# Reading an interface: a two-helix minibinder on arylmalonate decarboxylase

The surface covered here is a patch of helices and loops on arylmalonate decarboxylase, a bacterial enzyme. It mixes charged side chains of both signs with a few greasy spots, so a binder must match charges in some places and fill space in others. The binder is a minibinder of 68 residues, and its first helix makes most of the contacts. All structures and outcomes below are computed by a model that scores the interface; none is measured.

Target, arylmalonate decarboxylase: MNGKGIFNEDMYGSRAKIGLVYIASSWVMEPEFYEMSPNGVITCTSRVALPDDVSADSVAEVGRRAVDAAAVLAEAPLDVITLGCTSGSFIKGAGYDRQLIENMKKASGGIPCSTTSSAFIRALEAIGAKKIAVLTPYVEEVNDKAKSFLNDMGYEVTNFIGMGLIKDHDIDNVPLEKVYELAKKANTDDADALFIACTGLKTIPIIEALEKELEKPVITAIQATFWDCLRIAGVEDKIKGYGVLFDY
Binder, starting design: NKAVENRNQFRLNPAKDLFEIRIFRLKKKIGAENFTEEDFKALEKLYKADLAEVQRKYEADKAEAAAQ

Here is the predicted structure of the unmutated complex.
Amino acid sequence: MNGKGIFNEDMYGSRAKIGLVYIASSWVMEPEFYEMSPNGVITCTSRVALPDDVSADSVAEVGRRAVDAAAVLAEAPLDVITLGCTSGSFIKGAGYDRQLIENMKKASGGIPCSTTSSAFIRALEAIGAKKIAVLTPYVEEVNDKAKSFLNDMGYEVTNFIGMGLIKDHDIDNVPLEKVYELAKKANTDDADALFIACTGLKTIPIIEALEKELEKPVITAIQATFWDCLRIAGVEDKIKGYGVLFDY
Amino acid sequence: NKAVENRNQFRLNPAKDLFEIRIFRLKKKIGAENFTEEDFKALEKLYKADLAEVQRKYEADKAEAAAQ
């Protein structure tokens, strides 16, 4: 594939094509995926509108739209399709992601699927974390459900900081400096890792610096989703600059 | 323990997924019409090894929970 000069086709996904179902009102995940992509890996995005509220009904609607988006993405020969959203699993519980993944896979004609929620749990498992410090952009109602979800999966939450934000535009506009400062405040000495939630929160430029300062792995929602997509697609690259997760 | 059981189920799901992923990737590589029963059995052997590992982790988690 390489070594063809002007006929090299790595920019067209010679190694892998990722399908991303993303929230239409957010713009952070796509450029972060682009930045982390090794040569030959590309992402195709289908964007879905999100209902205004975070309820069982609105989460079910996002799930239906994600299934429809997976069918559309499957028009291309993709290697994996992922839903870039965490809040559904927090609201509906641990089993919800599994059903959604199966429905997306069926709608896509058998393309492997994942979600950000399944991805970050796999990331935490891969690094052997048990005690985690958590930073989210969310309000307390969502954070309480996120904490319950993590506890139900066997993780001890050592500390939890939420930013109290509701609107995607407010979350997407949080400056990196604030994410960095709050991540340090969320950390506790006894945490095995720090988890930074949400696929609308800017994170990947600061992961390595946070890991160096905190002396522990940092897992972000976008980072974990991309890592999971790479591994599902059979791309085993240990990409540098975005945290120790990519060594797994 | 609910967390132990949830974690076991969460590990079983990726093992099954990996089996199906390997089938998908091989069919994409060689063409679905060229995928054989021998290919399936080889991938199934890997799946059984993955399940054995999930079982070992489950037993370890149960032992850890009982020690607490």

On the target, Arg98, Glu102, Lys105, Arg122, Glu125, Lys130 and Asp152 supply the charge. Ile111, Pro112, Ile121, Met153 and Ile232 supply much of the greasy surface. The loop from Pro77 to Asp79 lies at one edge. Each design below is compared with the reference, the best design so far, which at first is the starting design.

1. What happens with tyrosine in place of Arg11? This residue is on the binder's first helix, where the arginine forms a salt bridge with the target's Glu125. Computed binding stays about level, so the reference is unchanged. The tyrosine still rests against Glu125 but has no positive charge to pair with it. Perhaps the loss is tolerated because the binder's Arg7 and Lys57 also form salt bridges with Glu125 in the reference.

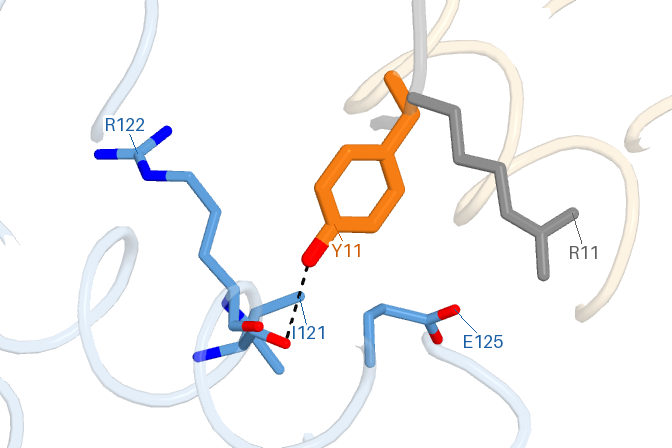
Close-up of tyrosine in place of Arg11, with the old side chain in gray, the new one in orange and the target's Ile121, Arg122 and Glu125 in blue. These views use one predicted model apiece and draw its polar contacts as dashes; only those that persist from model to model count as bonds in the text.

2. Near the start of the same helix, the binder's Lys2 forms a salt bridge with the target's Asp152. Does glutamine in place of Lys2 alter the picture? By the score, the two designs are about equal, and the lysine stays in the reference. Glutamine is polar but uncharged, and it makes no steady contact with the target. This suggests that the salt bridge at this end of the helix contributes little to the prediction.

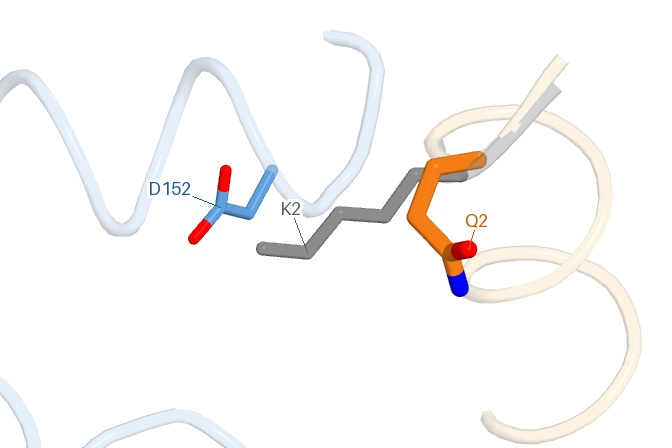
Close-up of glutamine in place of Lys2, with the target's Asp152.

3. The binder's Asn13 lies against the target's Arg98. How does the design fare with aspartate in place of Asn13, a change that keeps nearly the same size but adds a negative charge? It is predicted to improve binding, and the change is carried forward into a new reference. Aspartate keeps the contact with Arg98 and adds a salt bridge to it. The likely reason is simple charge pairing, since a positive side chain on the target now faces a negative one.

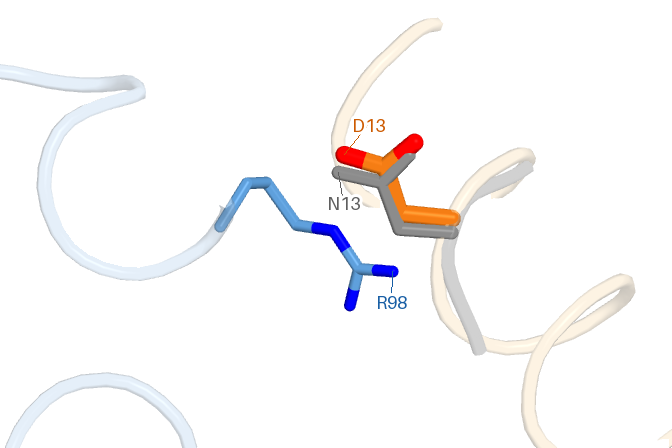
Close-up of aspartate in place of Asn13, with the target's Arg98.

4. The binder's Phe10 spreads over the target's Ser118, Ile121, Arg122 and Met153. Can glutamine in place of Phe10 serve as well as the aromatic ring? Predicted affinity is about the same, and the reference keeps its phenylalanine. Glutamine touches only Met153, so most of the contact disappears without a clear penalty. The contacts alone don't explain why so much lost surface costs so little.

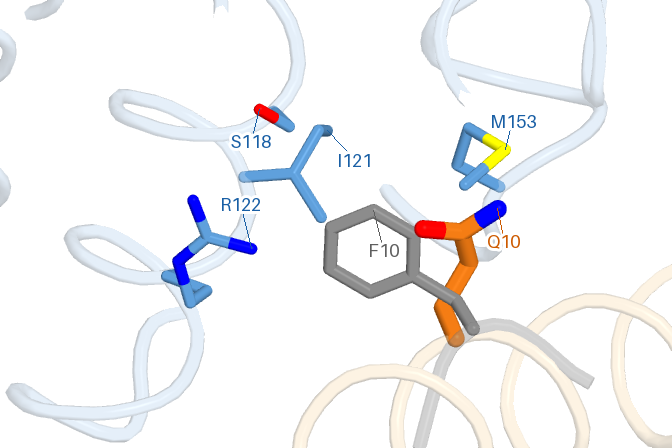
Close-up of glutamine in place of Phe10, with the target's Ser118, Ile121, Arg122 and Met153.

5. Toward the far end of the first helix, the binder's Lys28 reaches the loop at the edge of the site. Its side chain hydrogen-bonds to the backbone of the target's Pro77 and forms a salt bridge with Asp79. What does histidine in place of Lys28 do? It is predicted to weaken binding, so this design is set aside. Histidine makes no steady contact with the target. It is shorter than lysine and mostly uncharged at neutral pH, which probably leaves it a poor partner for Asp79.

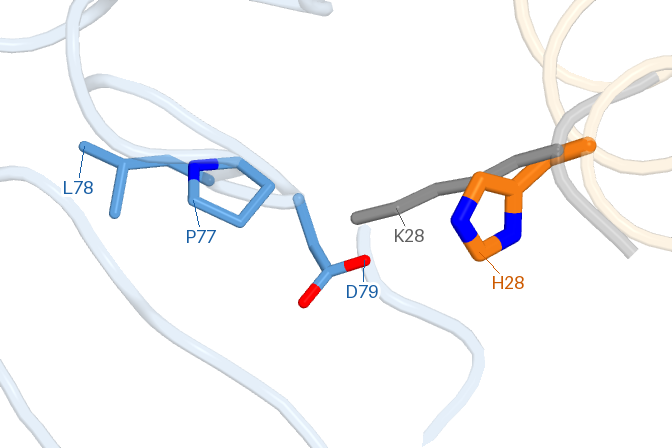
Close-up of histidine in place of Lys28, with the target's Pro77, Leu78 and Asp79.

6. Back at the binder's Lys2, which both touches the target's Asp152 and pairs with its charge, would a large aromatic side chain behave differently? The change is phenylalanine in place of Lys2. The score barely separates this design from the reference, which stays as it is. Phenylalanine still leans on Asp152, but the salt bridge is gone. As with glutamine here, losing the charge pair makes no clear difference, so this spot seems undemanding.

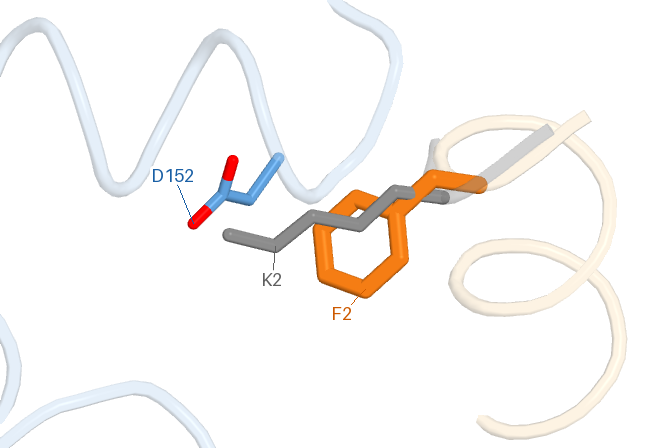
Close-up of phenylalanine in place of Lys2, with the target's Asp152.

7. The binder's Ala3 makes only slight contact with the target's Asn151, Asp152 and Gly154. Is there something to gain from a longer, positively charged side chain, with lysine in place of Ala3? Computed binding neither rises nor falls clearly, and alanine remains in the reference. The new lysine rests on Asn151 and Asp152, while the neighboring Lys2 loses its salt bridge with Asp152. Farther along, Lys28 gains a hydrogen bond to the backbone of the target's Leu78. One contact may simply be traded for another around Asp152.

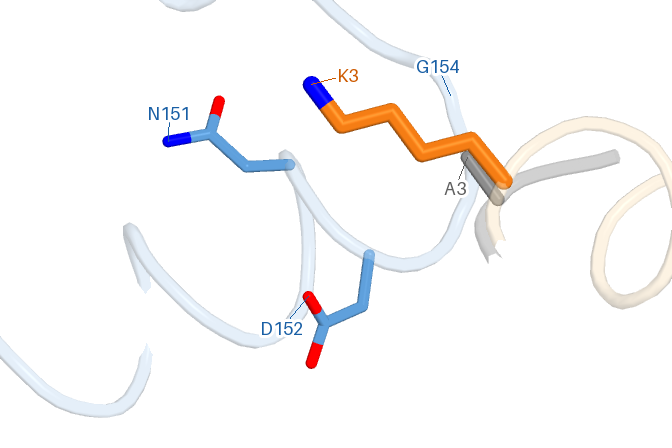
Close-up of lysine in place of Ala3, with the target's Asn151, Asp152 and Gly154.

8. The binder's Asp13, now part of the reference, both touches the target's Arg98 and forms a salt bridge with it. What if that residue becomes greasy, with leucine in place of Asp13? The design is inferior by the score, and aspartate is kept. Leucine still lies against Arg98, but it has no charge to offer. Since the contact survives and the salt bridge doesn't, the negative charge is probably what matters here.

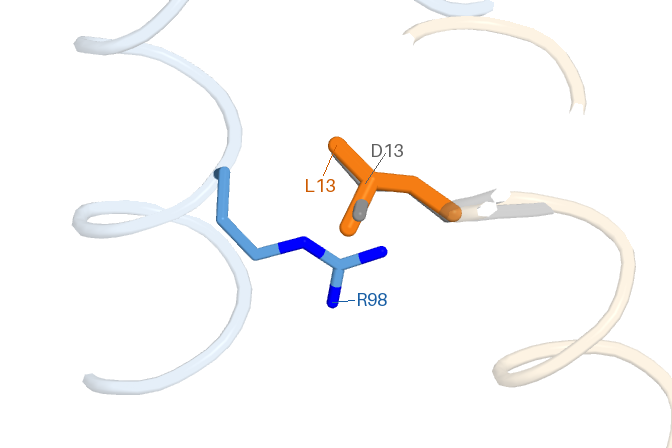
Close-up of leucine in place of Asp13, with the target's Arg98.

9. The binder's Phe24 rests on the target's Gly110, Ile111 and Pro112. How much depends on that ring? The test is serine in place of Phe24, a small polar side chain. Computed binding goes down by a large margin, and the reference stands. The model no longer places the binder with any confidence, so there are no new contacts worth reading. A likely reason is that serine is too small and too polar to replace the greasy contact of the ring.

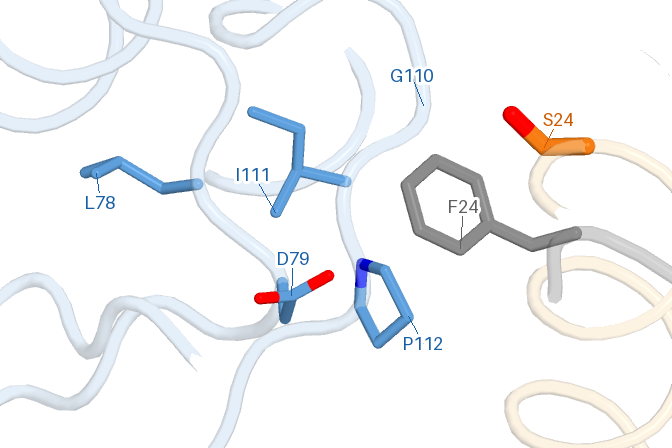
Close-up of serine in place of Phe24, with the target's Leu78, Asp79, Gly110, Ile111 and Pro112.

10. At the same position, tyrosine in place of Phe24 keeps an aromatic ring and adds a hydroxyl group. Is it an equal substitute on the target's Gly110, Ile111 and Pro112? It is predicted to impair binding, though less severely than serine, and phenylalanine stays. Tyrosine keeps all three contacts and even gains a hydrogen bond to the backbone of the target's Leu78. Perhaps the added polar group suits this greasy spot poorly, at a cost the new bond doesn't repay.

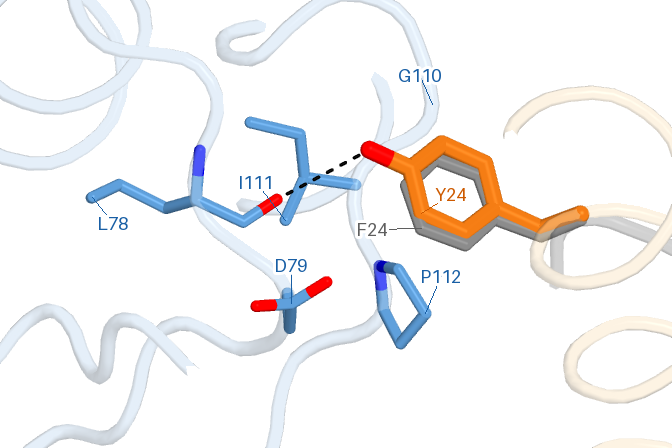
Close-up of tyrosine in place of Phe24, with the target's Leu78, Asp79, Gly110, Ile111 and Pro112.

11. The binder's Ile21 sits against the target's Pro112 and Ile232. Does a much larger side chain, tryptophan in place of Ile21, make better use of this surface? The two designs are level by the score, so isoleucine remains. Tryptophan holds both contacts and also reaches Arg122. Nearby, the binder's Arg25 gains contact with the target's Ala233 and a hydrogen bond to the backbone of Ile232, while Asp17 no longer sits close to the like-charged Glu102. More contact, then, doesn't bring a better prediction.

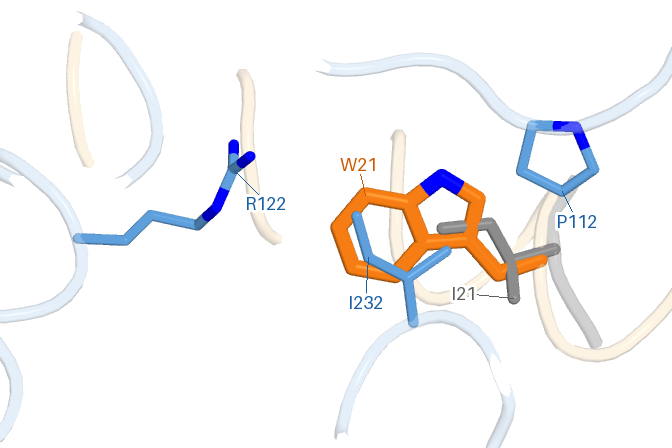
Close-up of tryptophan in place of Ile21, with the target's Pro112, Arg122 and Ile232.

12. Valine in place of Phe24 is greasy like the original but smaller, and it has no ring. Can it hold the place of a side chain that covers the target's Gly110, Ile111 and Pro112? Predicted affinity is far lower, and the phenylalanine is retained. Valine makes no steady contact, and the disturbance spreads: the binder's Asp13 and Asp17 both lose their contacts with the target's Arg98, while Gln9 and Phe10 now touch that arginine and Ala3 touches Met153. Valine is probably too small to fill the spot, so greasiness alone isn't enough.

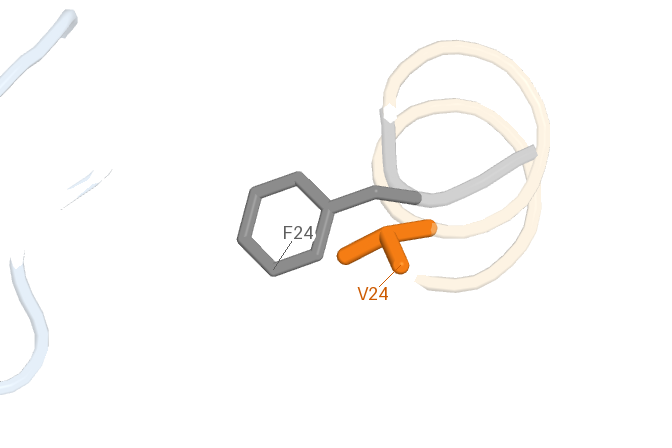
Close-up of valine in place of Phe24, with the old binder laid onto the new pose; no target residue is close enough to be drawn.

13. The binder's Lys28 holds the backbone of the target's Pro77 and pairs with Asp79. What follows from proline in place of Lys28, within the helix? The change is predicted to weaken binding severely, and the lysine stays. Proline makes no steady contact with the target. Elsewhere, the binder's Arg25 gains contact with Ala233 and a hydrogen bond to the backbone of Ile232, and Glu20 moves away from the like-charged Glu102, but these shifts don't rescue the design. Histidine also loses the lysine's contacts, with a smaller drop; the extra harm may come from proline's tendency to disrupt a helix.

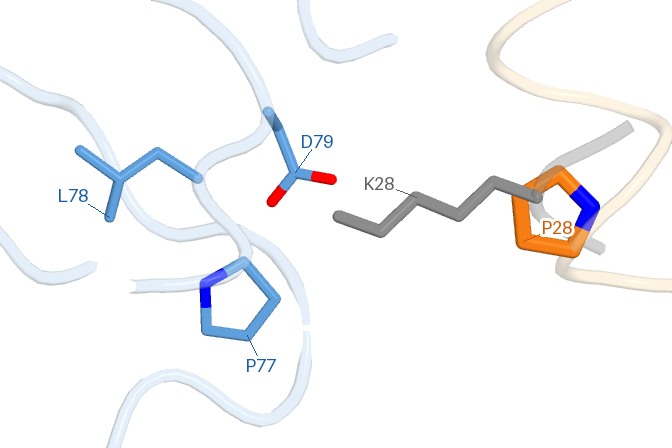
Close-up of proline in place of Lys28, with the target's Pro77, Leu78 and Asp79.

14. With threonine in place of Ile21, the side chain becomes smaller and partly polar. Can it still serve against the target's Pro112 and Ile232? The design is superior by the score, and threonine joins aspartate at position 13 in the new reference. It touches the same two target residues as isoleucine did. The listed contacts therefore don't explain the gain.

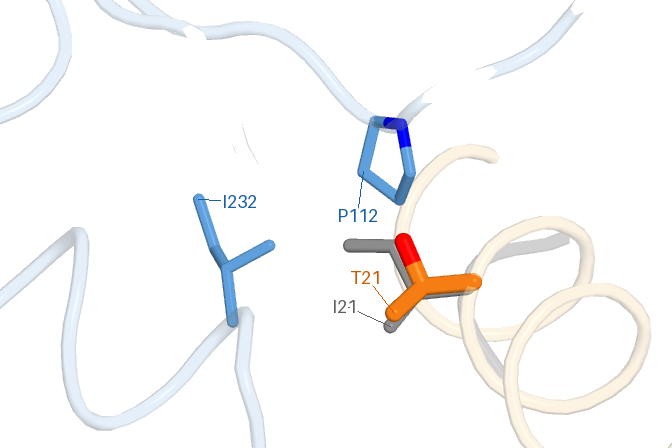
Close-up of threonine in place of Ile21, with the target's Pro112 and Ile232.

15. The binder's Pro14 lies against the target's Arg122, next to the aspartate at position 13. What does serine in place of Pro14 bring? It is predicted to strengthen binding by a wide margin, and it enters the reference. Serine hydrogen-bonds to Arg122. Elsewhere, Arg11 now also rests against Glu125, and Phe24 touches Asp79. A plausible reason is that serine's hydroxyl gives Arg122 a polar partner, which proline's side chain cannot.

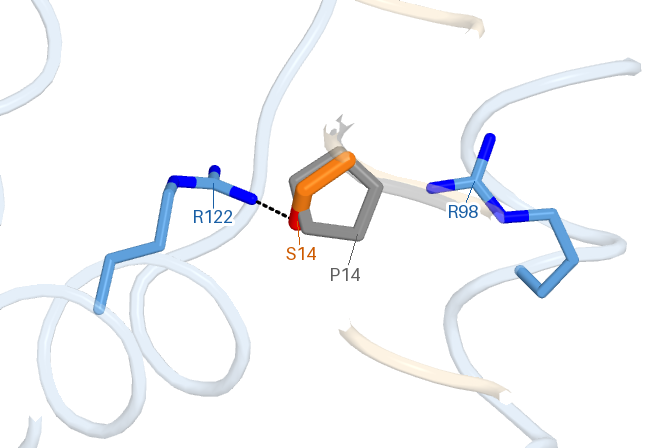
Close-up of serine in place of Pro14, with the target's Arg98 and Arg122.

The best design overall carries three changes from the start: aspartate in place of Asn13, serine in place of Pro14 and threonine in place of Ile21. Its computed binding is far better than that of the starting design, and the model places it with confidence.

Binder, final design: NKAVENRNQFRLDSAKDLFETRIFRLKKKIGAENFTEEDFKALEKLYKADLAEVQRKYEADKAEAAAQ

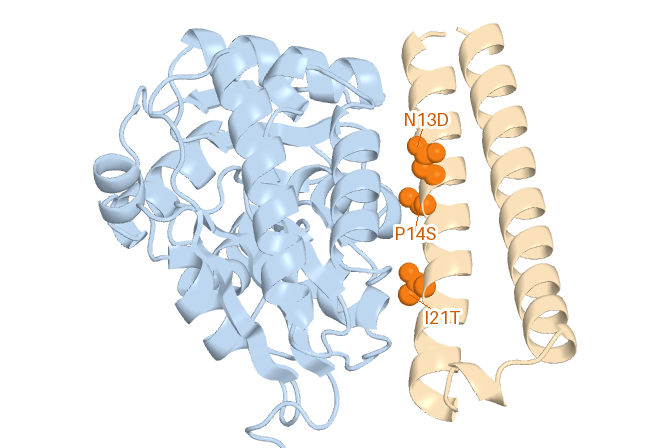
The whole final complex, with the target in pale blue, the binder in pale orange and the side chains that differ from the start as orange spheres.

What does this target want from a binder? The predictions favor a first helix that places a large, purely greasy aromatic side chain at position 24, over the target's Gly110, Ile111 and Pro112. Phenylalanine does better there than tyrosine, and far better than valine or serine. At position 28 they favor a long, positively charged side chain that reaches Pro77 and Asp79. Histidine is a poor substitute, and proline is worse.

Facing the target's Arg98, position 13 calls for a negative charge: aspartate outdoes both asparagine and leucine. Beside it, position 14 gains most from a small polar residue, serine, that can hydrogen-bond to Arg122. At position 21, against Pro112 and Ile232, threonine is preferred to isoleucine, while the bulk of tryptophan adds nothing clear; the reason remains open.

Other positions look more forgiving. Changes at 2, 3, 10 and 11 leave the prediction about where it was, even when a salt bridge or much of a greasy contact is lost. Each was tried singly, so this doesn't show that they could all be changed together. What the predictions advise against is shrinking or adding polarity to the ring at 24, giving up the lysine at 28, removing the negative charge at 13, and assuming that more contact always means tighter binding.